The target is a bacterial acyltransferase.

Target sequence: MKKIFFLISKVIIPLFYSQKYLTGRWFQYPNVEGYKWCWKAVFLQKILGKNRKVPWPISGQIVVGNKDNIHFDINDLNNFQHYGCYFQNYRGNITLGKGTYIAPNVGIITENHDLLNLDLHQKAQDVVIGEQCWIGMN

Starting nanobody sequence: QVQLQESGGGLVQAGGSLRLSCKASGITFRKYYMTWYRQAPGKERELVALIWISGTEFTVDSVKGRFTISRDNVQNTVYLEMNNLKPEDTAVYYCNAGLTGERDSYWGQGTQVTVSS

Folding the sequences together gives this model.
Amino acid sequence: MKKIFFLISKVIIPLFYSQKYLTGRWFQYPNVEGYKWCWKAVFLQKILGKNRKVPWPISGQIVVGNKDNIHFDINDLNNFQHYGCYFQNYRGNITLGKGTYIAPNVGIITENHDLLNLDLHQKAQDVVIGEQCWIGMN
Amino acid sequence: QVQLQESGGGLVQAGGSLRLSCKASGITFRKYYMTWYRQAPGKERELVALIWISGTEFTVDSVKGRFTISRDNVQNTVYLEMNNLKPEDTAVYYCNAGLTGERDSYWGQGTQVTVSS
């Protein structure tokens, strides 16, 4: 059953997600966890449109401001599969160090609004997170 | 005083190579991640490559396989080796030094790279 699931997923899942993100340890048989994440996410993400533009499987309870401004090792795709994280990166970059775990309900902020002029954003600052860290709940 | 000074920019033909250097002073260099950014005329500054204190490298997809970042903790210098240069790589290149988890960082003055077709 596991091998059949893997083979079917390998053919079908690339229709919904970029092949770049379907590689690495989570997608190498006998590990099927990567494809399980894709099947879990695909209806809400690609059919109902929650995080539609994000080319990797991502929980509907996680927010990424701009898919092009977050950088991570593909083997750390697990950081997008749980819940409650907010990657506020509309203009600023977030770079996650290899092997770092981001716990549920963590926010990473690259921009603040100017309280004296609500139509202006402060200059975005990139955020670099260390390697092999555990970024925990508040 | 913290100072970051870039060098190695210039004019090069498409397909050519350049090596950028950024020498740091006024910081404990080995404790800083180092980043290269670039800014083309009329465009926003963009991330190009980053190197962690461990020496682990990251490069953006548009330059992956062509650009390599490295560091020399003895010389307090970060490098960007640029190969197979394309006209779209034309920009001012800036080096940046920061501590992980902190928003504030230090910037160099930039070095011009121009790639002719």

All structures and outcomes here are computed predictions, and none has been measured in a laboratory.

Applied to the starting binder, Trp52His (numbered sequentially along the chain) is predicted to be detrimental to binding. Trp52, in CDR2, lies across target residues Thr95 to Gly97 and Val128 to Glu131. With histidine there, the binder cannot be placed reliably on the target, perhaps because a small, polar ring covers this patch poorly. The starting design remains the parent sequence, the best so far and the basis for the next mutant.

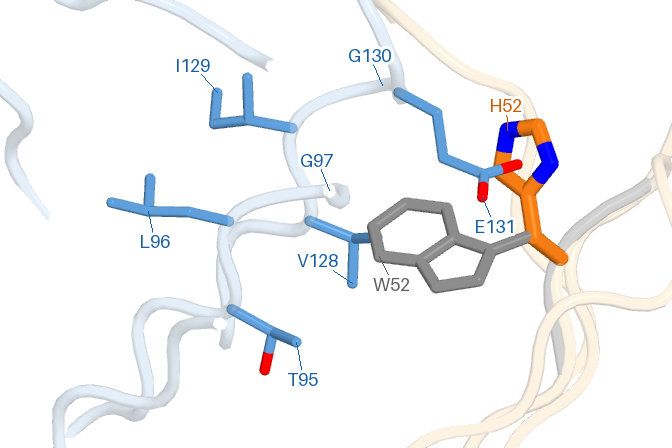
Trp52His laid onto the parent's pose, with the old side chain in gray, the new one in orange, and target Thr95 to Gly97 and Val128 to Glu131 in blue. Here and below, any dashes link polar atoms that lie close in one sampled model; the text goes by what most predictions agree on, which may be fewer bonds.

Carrying Thr56Ile/Gly101Asp, the nanobody is predicted to bind more weakly than the parent sequence. Thr56 in CDR2 hydrogen-bonds to target Glu131, and Gly101 in CDR3 makes a backbone-to-backbone hydrogen bond with target Val128. The mutant has no dependable pose and is dropped. Isoleucine lacks threonine's hydroxyl and aspartate adds charge near the target's backbone, so either could be responsible.

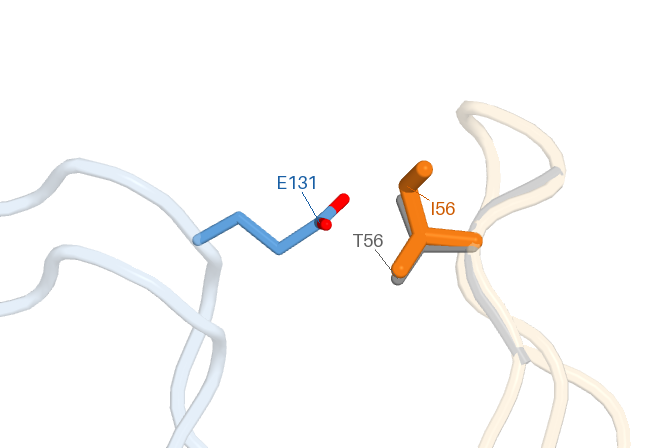
Thr56Ile laid onto the parent's pose, beside target Glu131.

For Trp52Leu/Ser54Ala, the computed outcome is negative for binding. These CDR2 edits remove both the aromatic ring at 52 and the hydroxyl through which Ser54 bonds to target Glu131. No convincing complex emerges, and the two losses cannot be weighed separately. The parent sequence stays.

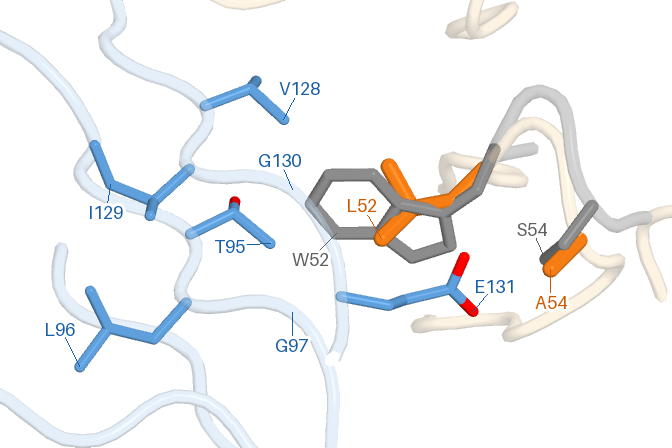
Trp52Leu/Ser54Ala with target Thr95 to Gly97 and Val128 to Glu131.

The Thr100Ser/Asp104Arg mutant is expected to bind about as well as the parent sequence. In CDR3, Thr100 rests against target Gly130, whereas serine hydrogen-bonds to that residue's backbone. Binder Asp104 only grazes target Gln125, and arginine finds no lasting partner. Trading one modest contact for another may explain the tie, and neither edit is kept.

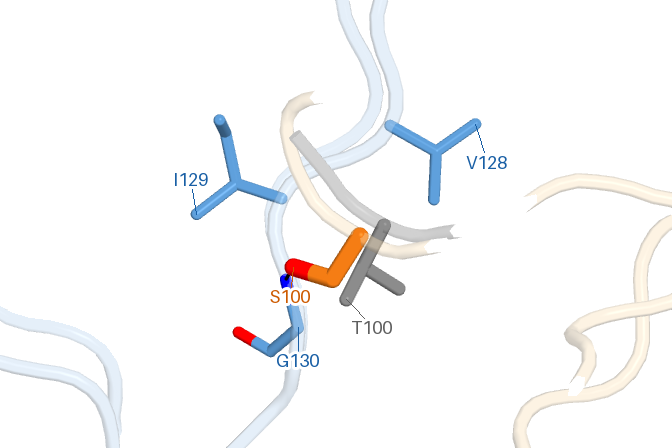
Thr100Ser with target Val128, Ile129 and Gly130.

Modelled against the target, Tyr33Arg/Trp52Phe shows a loss in affinity. Tyr33 in CDR1 sits against target Val128, a hydrophobic partner that charged arginine would plausibly suit less well. Phenylalanine keeps binder position 52 aromatic, though smaller. The mutant's placement is uncertain and neither edit can be blamed alone, so the parent sequence is unchanged.

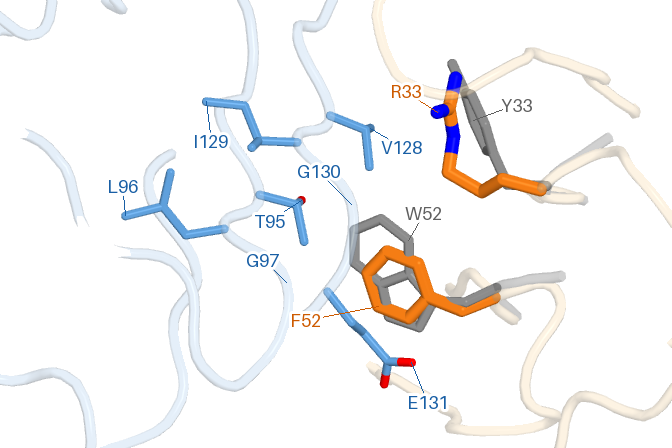
Tyr33Arg/Trp52Phe with target Thr95 to Gly97 and Val128 to Glu131.

Trp52Pro/Gly101Val leads to a predicted drop in affinity. Proline removes the broad ring that covers the patch around target Gly97, and it restricts the CDR2 backbone. Valine puts a branched side chain where the binder's backbone pairs with target Val128. Either change might account for the lack of a reliable pose, and both are discarded.

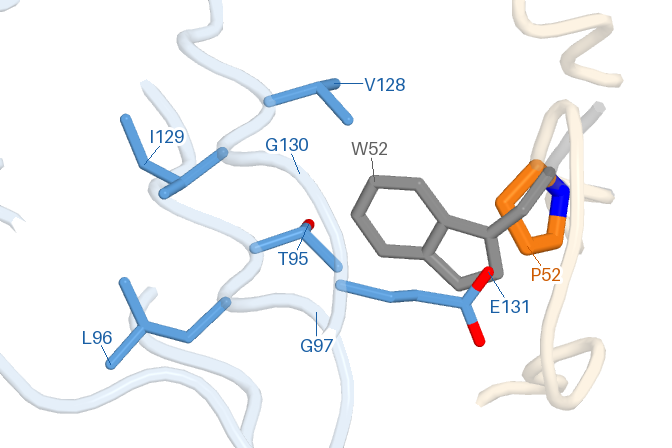
Trp52Pro laid onto the parent's pose, with target Thr95 to Gly97 and Val128 to Glu131.

Applied to the parent sequence, Tyr33Glu/Arg103Trp is predicted to harm binding. Glutamate places a charge where Tyr33 meets target Val128. In CDR3, Arg103 hydrogen-bonds to the backbone of target Ile109, which a rigid, bulky tryptophan may be unable to do. These are inferences from the old contacts, since the mutant gives no trustworthy complex. It is set aside.

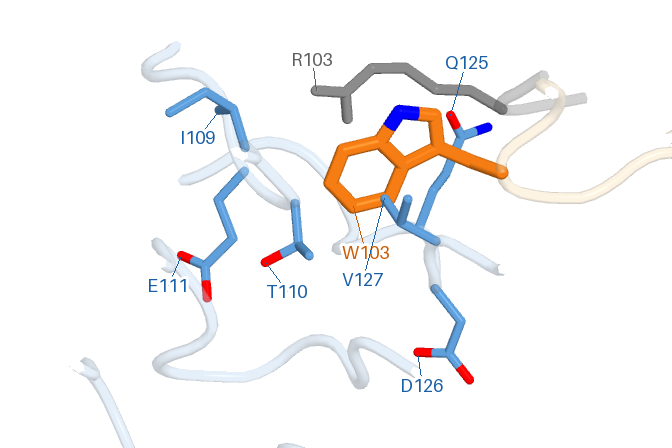
Arg103Trp laid onto the parent's pose, with target Ile109 to Glu111 and Gln125 to Val127.

Carrying Phe58Met, the nanobody is predicted to be a stronger binder than the parent sequence. Both the old and the new CDR2 side chain lie against target His71, but with methionine present, the binder's framework residue Leu47 also reaches that histidine. A flexible chain in place of a rigid ring may let the surfaces settle together more closely. This mutant becomes the parent sequence.

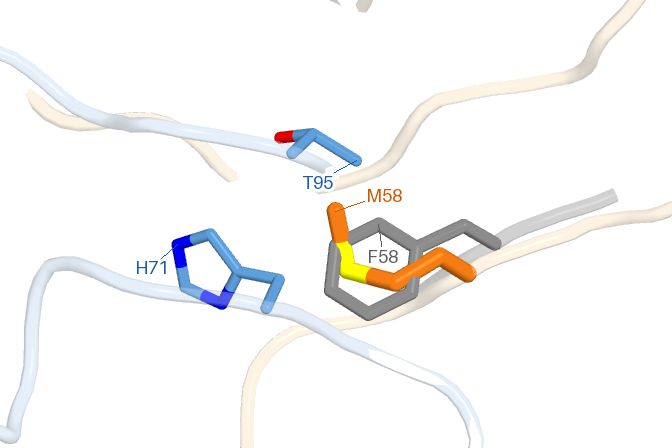
Phe58Met with target His71 and Thr95.

For Asp104Met, the computed effect on binding is flat. In this background, neither aspartate nor methionine at this CDR3 position holds a contact with the target, which probably explains why removing a charge matters so little. The parent sequence keeps Asp104.

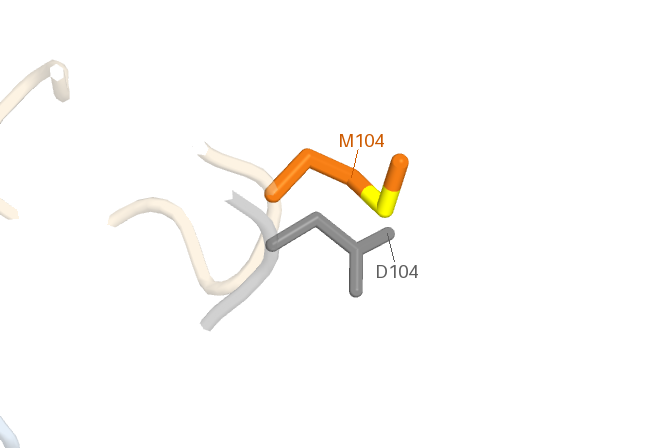
Asp104Met, with no target residue near enough to be drawn.

The Trp52Phe/Gly101Asn mutant is expected to bind the target better. In the current parent sequence, Trp52 touches target Thr95, Leu96, Gly97 and Glu131. Phenylalanine gives up Leu96, keeps the others and picks up Val128. Binder Asn101 preserves the backbone pairing with target Val128 and adds a hydrogen bond to the backbone of target Gly130, a role well suited to an amide.

The new bond is a plausible source of the gain, although the edits are not tested apart. Phenylalanine can evidently serve at 52, which casts suspicion on the arginine in Tyr33Arg/Trp52Phe. Phe52 and Asn101 both join the parent sequence.

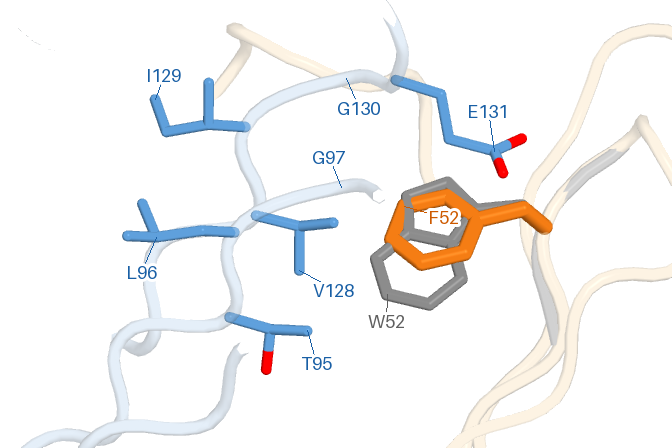
Trp52Phe with target Thr95 to Gly97 and Val128 to Glu131.

Modelled against the target, Thr100Ala/Asp104Met shows a gain in affinity. Binder Thr100 leans on target Gly130, while alanine only brushes Val128, Ile129 and Gly130. Binder Met104 comes faintly into touch with target Gln125, where aspartate has no stable contact. These light contacts do not explain the gain. The earlier neutrality of Asp104Met points toward the alanine, but that result comes from a different background. Both edits are carried forward.

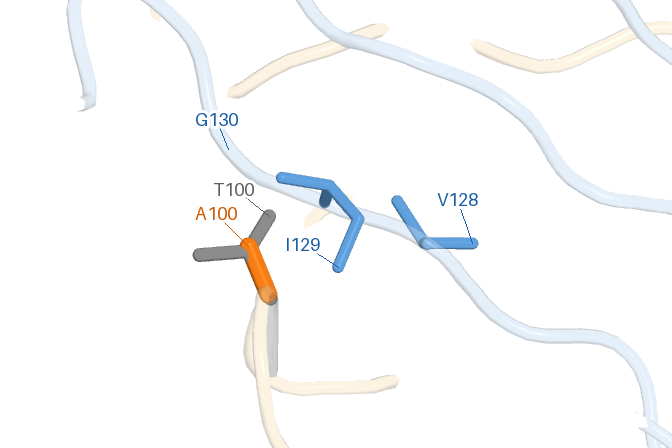
Thr100Ala with target Val128, Ile129 and Gly130.

Leu50Trp leads to a large predicted loss of affinity. Leu50 in CDR2 fits against target Thr95 and Val128, and with tryptophan the binder no longer docks convincingly. Since both side chains are hydrophobic, size is the likely problem: a space that suits leucine may have no room for an indole ring. Leu50 stays.

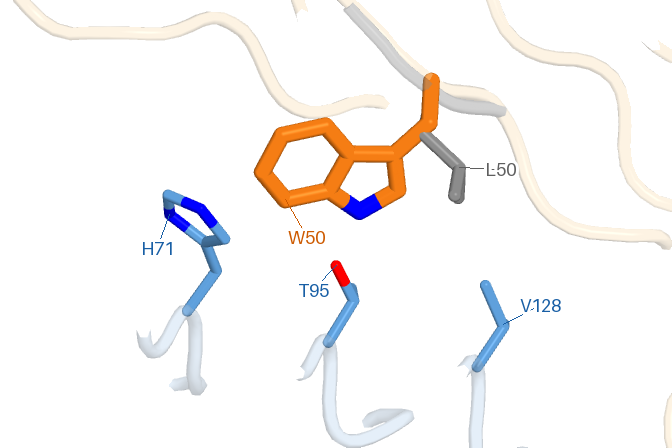
Leu50Trp laid onto the parent's pose, with target His71, Thr95 and Val128.

Applied to the parent sequence, Met58Leu/Arg103Pro is predicted to be highly detrimental to binding. Binder Met58 contacts target His71. Binder Arg103 bonds to the backbone of target Ile109, lies along target Gln125 and hydrogen-bonds to that glutamine through its own backbone. Proline has neither arginine's reach nor a backbone NH, and branched leucine may fit the histidine less well than methionine. The mutant has no credible pose to help apportion the damage, and it is dropped.

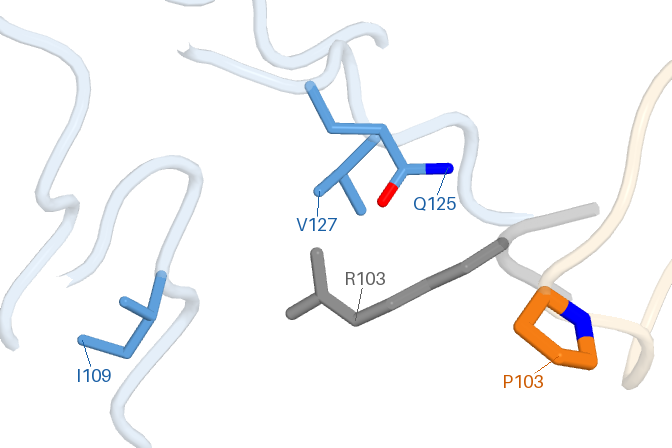
Arg103Pro laid onto the parent's pose, with target Ile109, Gln125 and Val127.

Carrying Phe52Trp/Asn101Thr, the nanobody is predicted to be a far weaker binder than the parent sequence. Tryptophan spreads more widely than phenylalanine, adding target Leu96, Ile129 and Gly130. Threonine, however, loses asparagine's hydrogen bonds to target Val128 and Gly130 and keeps no regular contact. Because tryptophan serves at 52 in earlier parents, threonine is the likelier cause, perhaps because branching next to the backbone disturbs the pairing. Neither edit is kept.

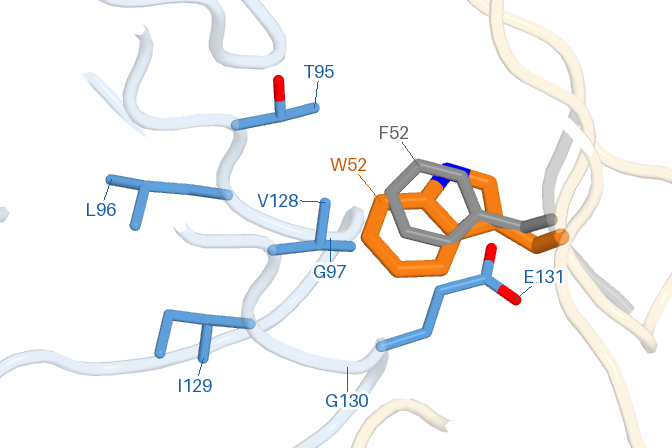
Phe52Trp with target Thr95 to Gly97 and Val128 to Glu131.

For Arg30Ser/Ile53Pro, the computed outcome is positive for binding. Neither position 30 in CDR1 nor position 53 in CDR2 engages the target consistently, before or after, so the contacts offer no explanation. Proline might steady the loop between binder Phe52 and Ser54, but that is conjecture, and the serine could matter as much. Both edits are kept.

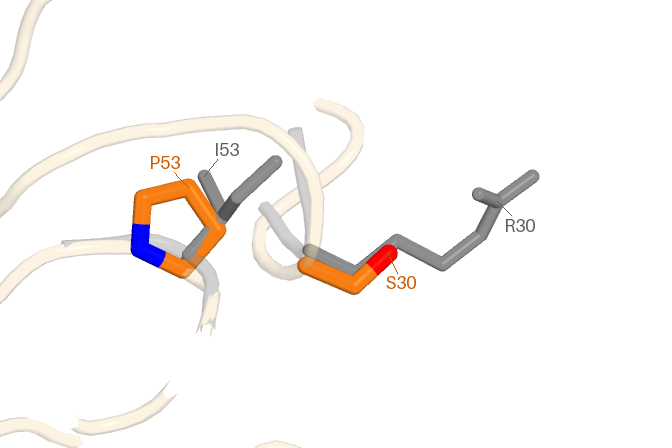
Arg30Ser/Ile53Pro, with no target residue near enough to be drawn.

This last mutant is the best design overall. It differs from the start by Arg30Ser/Trp52Phe/Ile53Pro/Phe58Met/Thr100Ala/Gly101Asn/Asp104Met and is predicted to bind far better, with a confidently modelled interface.

Final sequence: QVQLQESGGGLVQAGGSLRLSCKASGITFSKYYMTWYRQAPGKERELVALIFPSGTEMTVDSVKGRFTISRDNVQNTVYLEMNNLKPEDTAVYYCNAGLANERMSYWGQGTQVTVSS

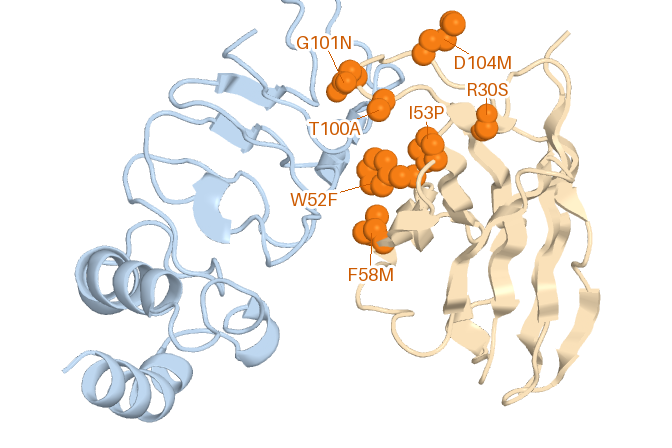
The whole final complex, with the target in pale blue, the binder in pale orange and the side chains that differ from the start as orange spheres.

The predictions favor a binder that covers target Val128 and Thr95 with uncharged side chains of fitting size: tyrosine at 33, leucine at 50 and a hydrophobic aromatic ring at 52. Phenylalanine at 52 does best in company with asparagine at 101, which bonds to the target backbone at Val128 and Gly130. Flexible Met58, together with Leu47, suits target His71, and a small residue is enough at binder position 100.

Polar contacts complete the modelled interface. The hydroxyls of binder Ser54 and Thr56 meet target Glu131, and binder Arg103 reaches the backbone of target Ile109. In the framework, Tyr37 hydrogen-bonds to target Asp126 and Asp61 forms a salt bridge with target Lys20, which also has the like charge of binder Lys64 nearby. No edit tests these framework contacts.

The clearest thing to avoid, according to the predictions, is tryptophan's bulk at 50, followed by histidine at 52. Paired edits give less certain warnings against a charge at 33, leucine or proline at 52, loss of the hydroxyl at 54 or 56, leucine at 58, replacement of Arg103, and aspartate, valine or threonine at 101.